# Nanobody substitutions against a Streptomyces STAS domain protein

The target is a STAS domain-containing protein from an unclassified Streptomyces.

Target sequence: MGEATWVRTLPDLDGTRVIVCSGELDTATAGPLREALKAAELDGVDKTVVDLASVTFADSSLLNTLVQAHRRQRLVVVGPYHPQLSRLFQVTGTDIFFDPMRD

Starting nanobody, numbered sequentially along the chain: QVQLAESGGGLVQPGGSLRLSCSASGGISSIYLQGWYRQAPGKQRELVASILVLDFELTNYADSVKGRFTISRDNVEKRVYLEMNNLKPEDTAVYYCNARQNYKNYWGQGTQVTVSS

Modelled complex:
Amino acid sequence: MGEATWVRTLPDLDGTRVIVCSGELDTATAGPLREALKAAELDGVDKTVVDLASVTFADSSLLNTLVQAHRRQRLVVVGPYHPQLSRLFQVTGTDIFFDPMRD
Amino acid sequence: QVQLAESGGGLVQPGGSLRLSCSASGGISSIYLQGWYRQAPGKQRELVASILVLDFELTNYADSVKGRFTISRDNVEKRVYLEMNNLKPEDTAVYYCNARQNYKNYWGQGTQVTVSS
Repeated sequence: MGEATWVRTLPDLDGTRVIVCSGELDTATAGPLREALKAAELDGVDKTVVDLASVTFADSSLLNTLVQAHRRQRLVVVGPYHPQLSRLFQVTGTDIFFDPMRD
Repeated sequence: QVQLAESGGGLVQPGGSLRLSCSASGGISSIYLQGWYRQAPGKQRELVASILVLDFELTNYADSVKGRFTISRDNVEKRVYLEMNNLKPEDTAVYYCNARQNYKNYWGQGTQVTVSS
């Protein structure tokens, strides 16, 4: 079990729902993120934002979660990313979809 | 929108200390992440320390400053401090305050910190 992990959804603003994540996101801890993304999809928000600036580790579970959400809704992923996350995105070829220079 | 102003920079000898302060004004009620970044000449801006404040509080530090720097925040005014101890020449940079509101970033103008004998 690493450091404490949490997912928090901010109040919607202008059709945008921001989901803030912290800690380590792996198979054991990614469930709340998947639930928050599903809720945003079902609520029909115009844009879903996943804020990973406070995430310190992730495995392929986070990546799969983000890729699947990207296919089903307008998803924006924001950093800056912990170096471990940047590496994960780079080696899997998904960095083109989760540009850290995006607003 | 959010406006940020840094203060407390200056010239200090190696081993010395400085305390940076960042005031925030404008529509600040939904700021949830604040921090300090720094940029040395010819280098990219890098995270130094951040403080996430929601229904709990979480701080993060760059490895190069752990144990030497401390970030803190006045929750009422959302004023952020960076206590810098045991300063080294490699800490020389312009230090920028950052605040995040609704995933958007706001930046101060920067304050120069110079560590030199």

All structures and outcomes here come from computed predictions, not from measurements.

## Arg100→His + Asn102→Leu

Does this pair of CDR3 substitutions favour binding or disfavour it?

Prediction: Favours it, and the variant becomes the current lead. Arg100 forms a salt bridge with target Asp51 and a hydrogen bond to the backbone of target Gly79, whereas His100 only hydrogen-bonds to Asp51. Leu102 keeps asparagine's contact with target Leu13 and adds Thr16, plausibly a better nonpolar fit. The binder also shifts position, and neither substitution can be credited alone.

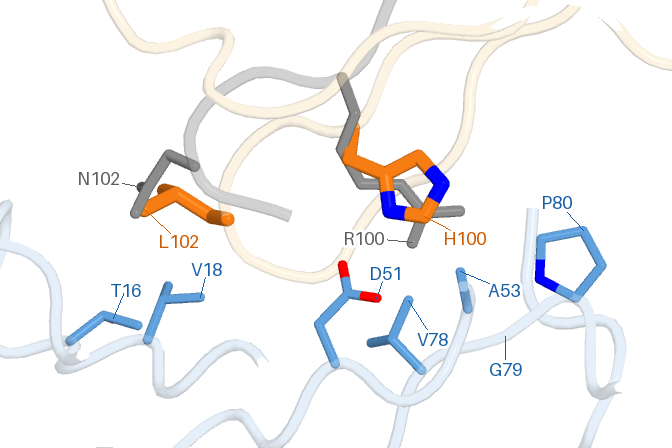
Arg100→His + Asn102→Leu near target Thr16 and Asp51, with old side chains gray, new ones orange and target residues blue. Each close-up shows one of several predicted models, with close polar atoms joined by dashes; only those that persist from model to model count as bonds in the text.

## Leu33→His + Thr59→Asn

Can these substitutions be regarded as beneficial for engagement of the target?

Prediction: No, they are about neutral, so the lead stands. In CDR1, Leu33 only grazes target Asp51, Ala53 and Ser54, while His33 hydrogen-bonds to Asp51 without evident net benefit. Position 59, in CDR2, makes no lasting contact in either form.

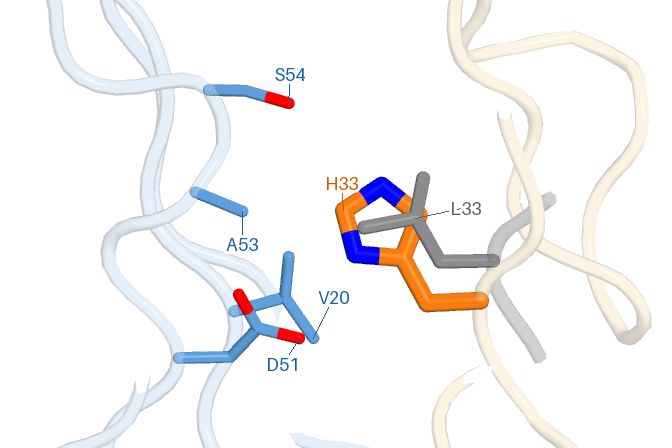
Leu33→His beside target Asp51, Ala53 and Ser54.

## Tyr32→Lys + Leu33→Arg

Is this CDR1 pair harmful or helpful to the complex?

Prediction: Very harmful, with no reliable binding arrangement. The lead's Tyr32 rests against target Leu10, Val18 and Val20 and hydrogen-bonds to Asp51. Lysine probably suits that largely nonpolar patch poorly, though Arg33 may share the blame.

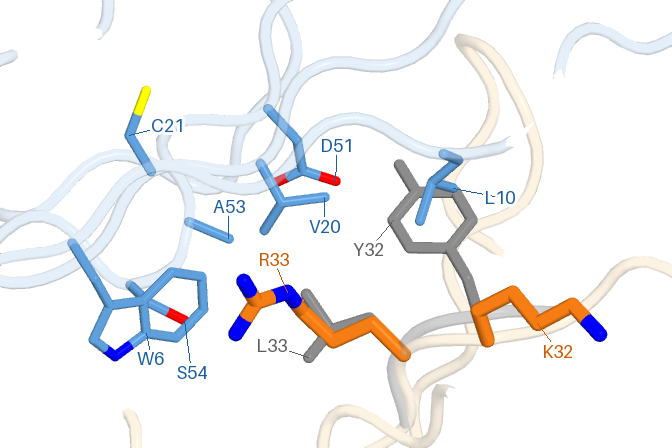
Tyr32→Lys + Leu33→Arg, overlaid on the lead's pose, near target Leu10, Val20 and Asp51.

## Leu33→Gly

Is the Leu33→Gly variant a gain or a loss for binding?

Prediction: Seemingly a loss. The light contacts with target Asp51, Ala53 and Ser54 disappear, and binder Leu54 leaves target Arg8. Glycine may loosen the backbone next to binder Tyr32.

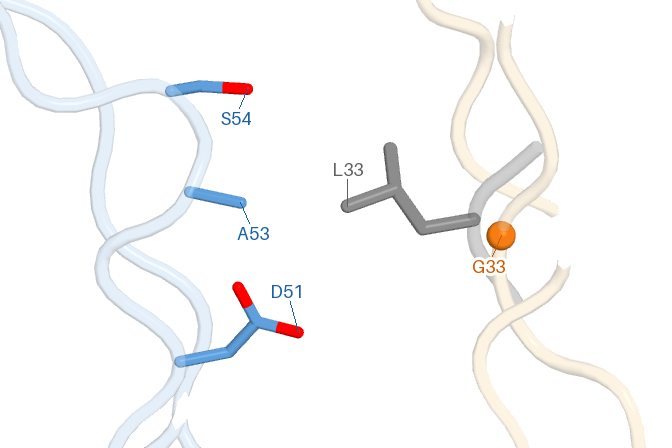
Leu33→Gly beside target Asp51, Ala53 and Ser54.

## Tyr32→Val + Leu102→Glu

Do these substitutions affect how the nanobody binds the target?

Prediction: They seem to: binding weakens sharply, and the binder's placement becomes uncertain. Valine lacks tyrosine's reach and its hydroxyl for target Asp51, while glutamate puts a charge where leucine meets target Leu13 and Thr16. Either could be responsible.

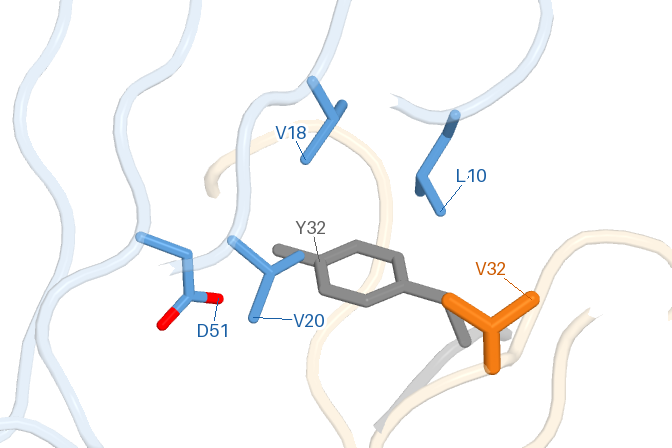
Tyr32→Val, overlaid on the lead's pose, near target Leu10, Val18, Val20 and Asp51.

## Leu33→Pro

Does Leu33→Pro favour binding or disfavour it?

Prediction: Strongly disfavours it, and no convincing complex emerges. Leucine's faint contacts around target Ala53 hardly explain so large a drop. Proline restricts the backbone and lacks an amide hydrogen, so it may distort CDR1.

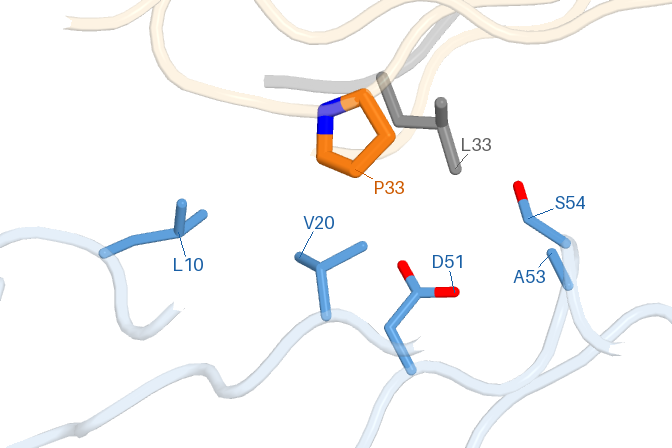
Leu33→Pro near target Val20, Asp51 and Ala53.

## Tyr32→Asn + Leu33→Trp

Can this pair be regarded as beneficial for engaging the target?

Prediction: No, it is highly detrimental, leaving no dependable binding mode. Small, polar asparagine is unlikely to cover target Leu10, Val18 and Val20 as tyrosine does. Tryptophan next door does not compensate and may add crowding.

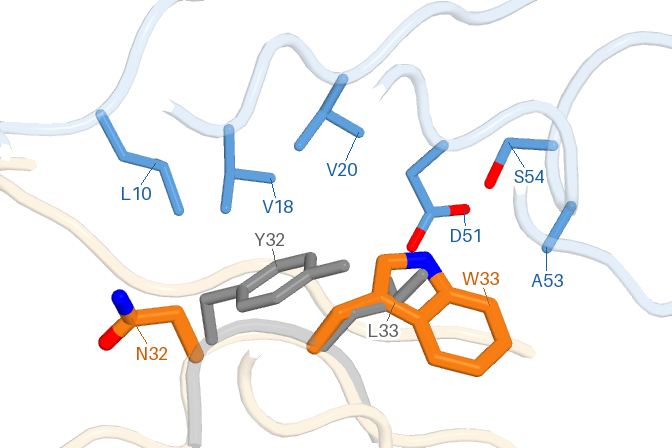
Tyr32→Asn + Leu33→Trp, overlaid on the lead's pose, near target Val20, Asp51 and Ala53.

## Leu102→Arg + Asn105→Ser

Are these CDR3 substitutions harmful or helpful to the complex?

Prediction: Severely harmful, and the binder cannot be placed with confidence. In the lead, Leu102 lies against target Leu13 and Thr16, and Asn105 hydrogen-bonds to the backbone of target Gly79. Arginine's charge may spoil the first contact, and serine may be too short for the second.

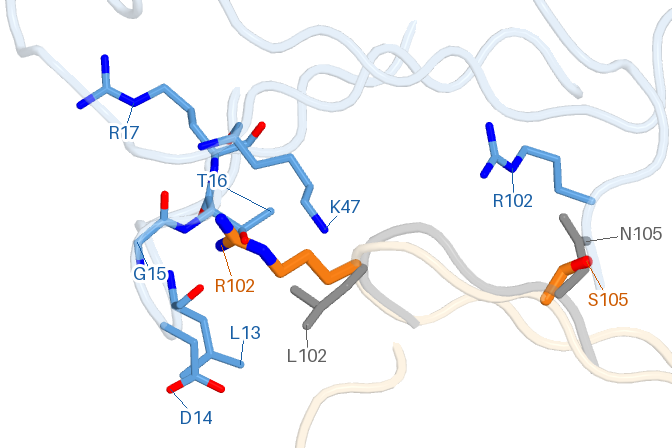
Leu102→Arg + Asn105→Ser, overlaid on the lead's pose, near target Leu13, Thr16 and Lys47.

## Leu33→Trp + Asn105→Arg

Would you call this variant a gain or a loss for binding?

Prediction: Seemingly a large loss. Trp33 gains packing against target Ala53 and Pro80, but Arg105 merely brushes target Gly79 and Pro80, giving up asparagine's hydrogen bond. Binder Trp107 also loses contact with Pro80. These losses may outweigh the new contacts, though the two substitutions' effects cannot be separated.

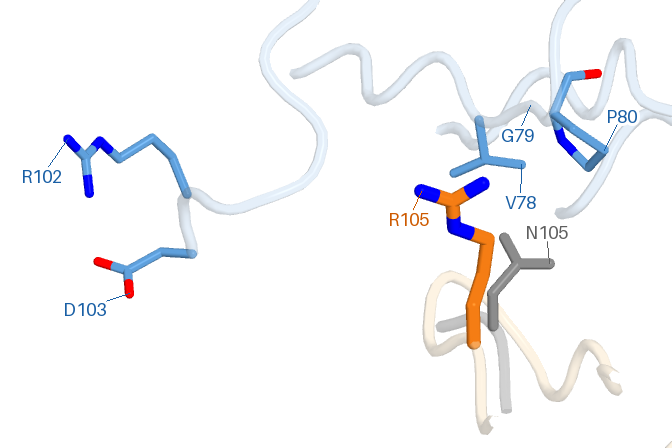
Asn105→Arg beside target Val78, Gly79 and Pro80.

## Leu33→Tyr

Does Leu33→Tyr affect how the nanobody binds?

Prediction: It doesn't appear to, and Leu33 stays. Tyrosine sits more fully against target Ala53, and binder His100 gains a hydrogen bond to the backbone of target Gly79. Binder Lys66, however, loses its salt bridge to target Glu3, so the changes may cancel.

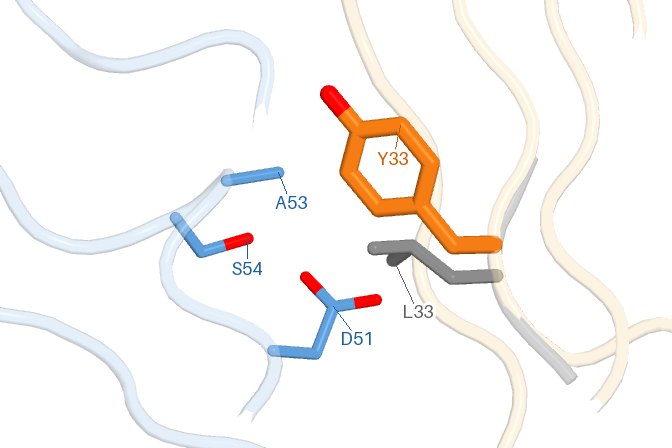
Leu33→Tyr beside target Asp51, Ala53 and Ser54.

## Thr59→Tyr + His100→Tyr

Do these two tyrosines favour binding or disfavour it?

Prediction: They greatly disfavour it, and the modelled complex is unreliable. Thr59 has no stable target contact to lose, while His100 hydrogen-bonds to target Asp51. The larger ring at 100 is therefore the likelier cause, though it is not tested alone.

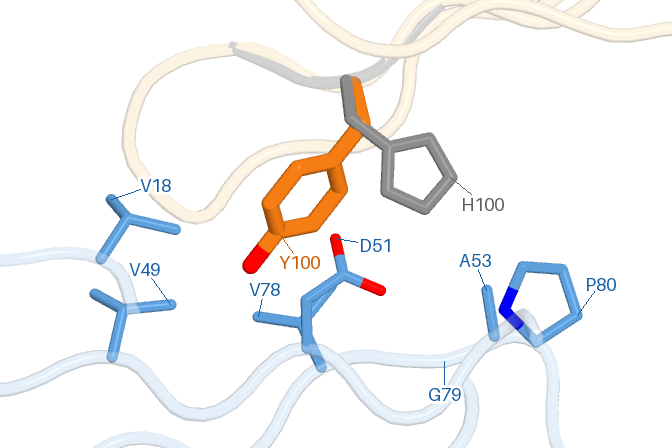
His100→Tyr, overlaid on the lead's pose, near target Asp51, Val78 and Gly79.

## Tyr32→Arg + Leu33→Ser

Can this CDR1 pair be considered beneficial for engaging the target?

Prediction: No, it is strongly detrimental, with no well-defined placement. Arginine could in principle pair with target Asp51, but it is probably a poor replacement for the ring on target Leu10, Val18 and Val20. Shrinking binder residue 33 may cost something too.

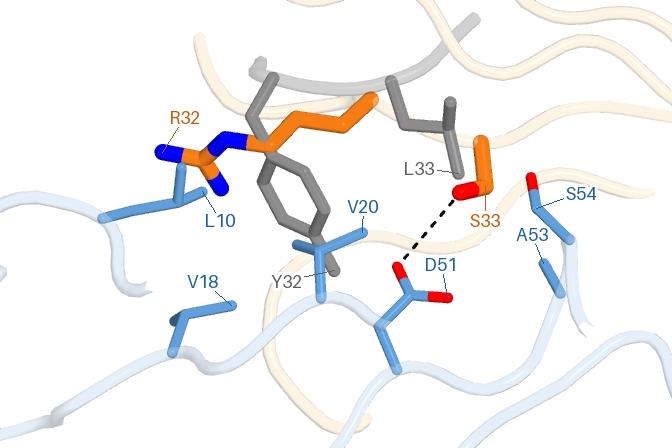
Tyr32→Arg + Leu33→Ser near target Leu10, Val20 and Asp51.

## Leu33→Asp

Is Leu33→Asp harmful or helpful to the complex?

Prediction: Very harmful, and no trustworthy arrangement remains. Leucine lies at the edge of target Asp51, so aspartate would bring two negative charges together. Repulsion is a plausible explanation.

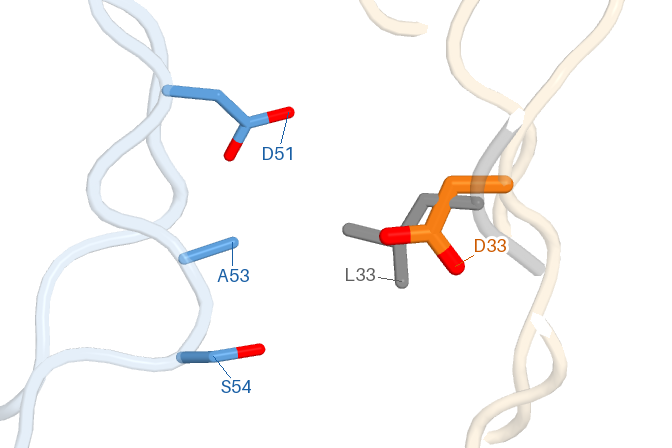
Leu33→Asp beside target Asp51, Ala53 and Ser54.

## Asn105→Tyr

In your view, is Asn105→Tyr a gain or a loss for binding?

Prediction: Seemingly a gain, and it joins His100 and Leu102 in the current lead. This CDR3 position trades its hydrogen bond to the backbone of target Gly79 for packing across target Val78, Gly79, Pro80, Met101 and Asp103. A broad ring probably suits this mostly nonpolar surface better than a small amide. Elsewhere, binder Leu52 gains contact with target Arg8 and Leu10.

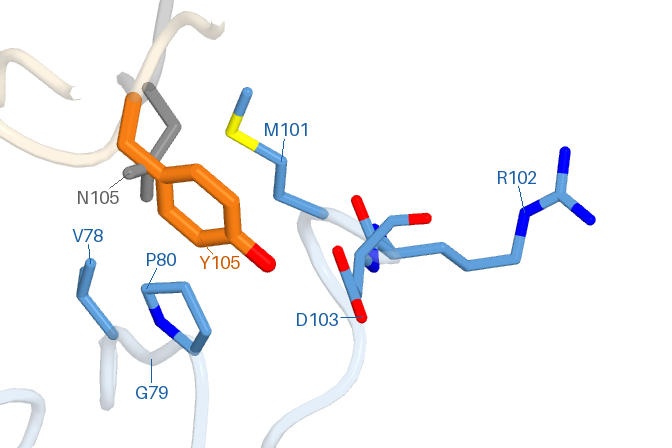
Asn105→Tyr beside target Val78, Gly79, Pro80, Met101 and Asp103.

## Ser30→Tyr + His100→Ile

Does this pair affect how the nanobody binds the target?

Prediction: It seems to: binding weakens greatly, and the binder's position is in doubt. Isoleucine cannot reproduce histidine's hydrogen bond to target Asp51. In CDR1, Ser30 only skims target Leu13, but a bulky tyrosine there might also interfere.

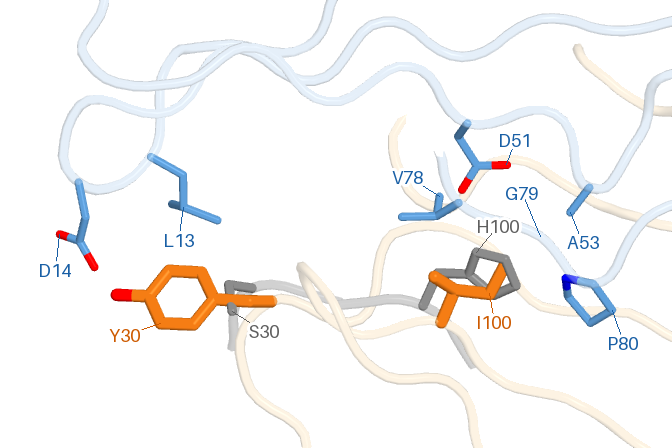
Ser30→Tyr + His100→Ile near target Leu13, Asp51 and Gly79.

## Tyr32→Gly + Tyr103→Phe

Do these substitutions favour binding or disfavour it?

Prediction: They heavily disfavour it, yielding no credible complex. Glycine removes both the ring on target Leu10, Val18 and Val20 and the hydrogen bond to Asp51. Tyr103, in CDR3, makes only glancing contacts, including target Lys47 and Val49, so losing its hydroxyl is presumably the smaller factor.

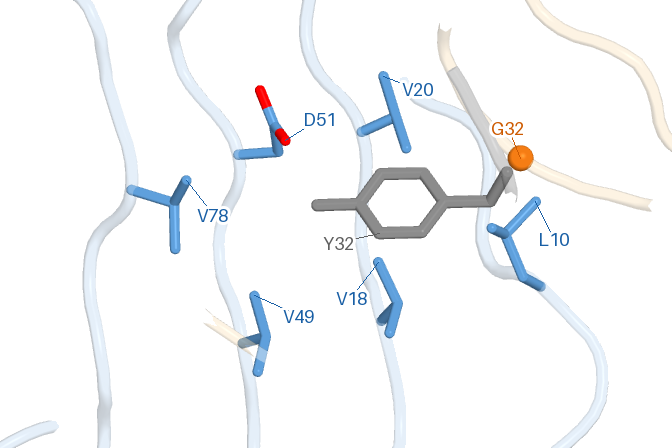
Tyr32→Gly, overlaid on the lead's pose, near target Leu10, Val18, Val20 and Asp51.

## What this target wants from a binder

The best design overall carries Arg100→His + Asn102→Leu + Asn105→Tyr. It is predicted to bind far better than the starting nanobody, and its interface is modelled with confidence.

Final sequence: QVQLAESGGGLVQPGGSLRLSCSASGGISSIYLQGWYRQAPGKQRELVASILVLDFELTNYADSVKGRFTISRDNVEKRVYLEMNNLKPEDTAVYYCNAHQLYKYYWGQGTQVTVSS

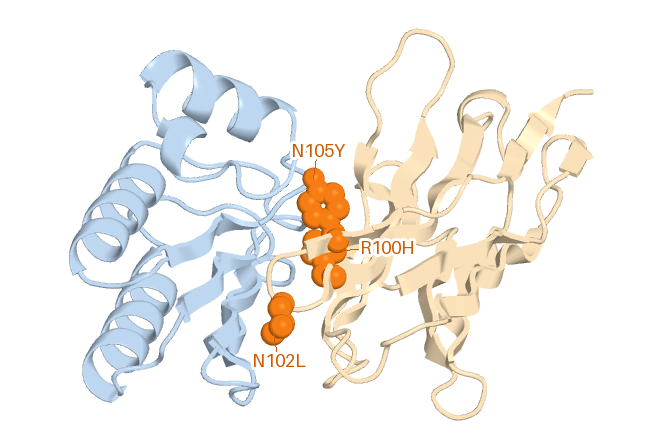
The final complex, with the target pale blue, the binder pale orange and side chains that differ from the start as orange spheres.

The predictions favour nonpolar packing around hydrogen bonds to target Asp51. Binder Tyr32 supplies both, covering target Leu10, Val18 and Val20, and binder His100 also bonds to Asp51. Leucine at binder position 102 suits target Leu13 and Thr16. Tyrosine at 105, the only substitution to bring a predicted gain by itself, covers the surface around target Pro80 and Met101. Binder Leu52 and Leu58 add support near target Arg8, as do framework Tyr37 and Trp107 on target Pro80.

Binder position 33 accepts leucine, histidine or tyrosine, but the predictions disfavour glycine and especially proline or aspartate. They also argue against replacing Tyr32, placing tyrosine or isoleucine at 100, adding charge at 102, or using serine or arginine at 105, although those warnings all rest on paired substitutions.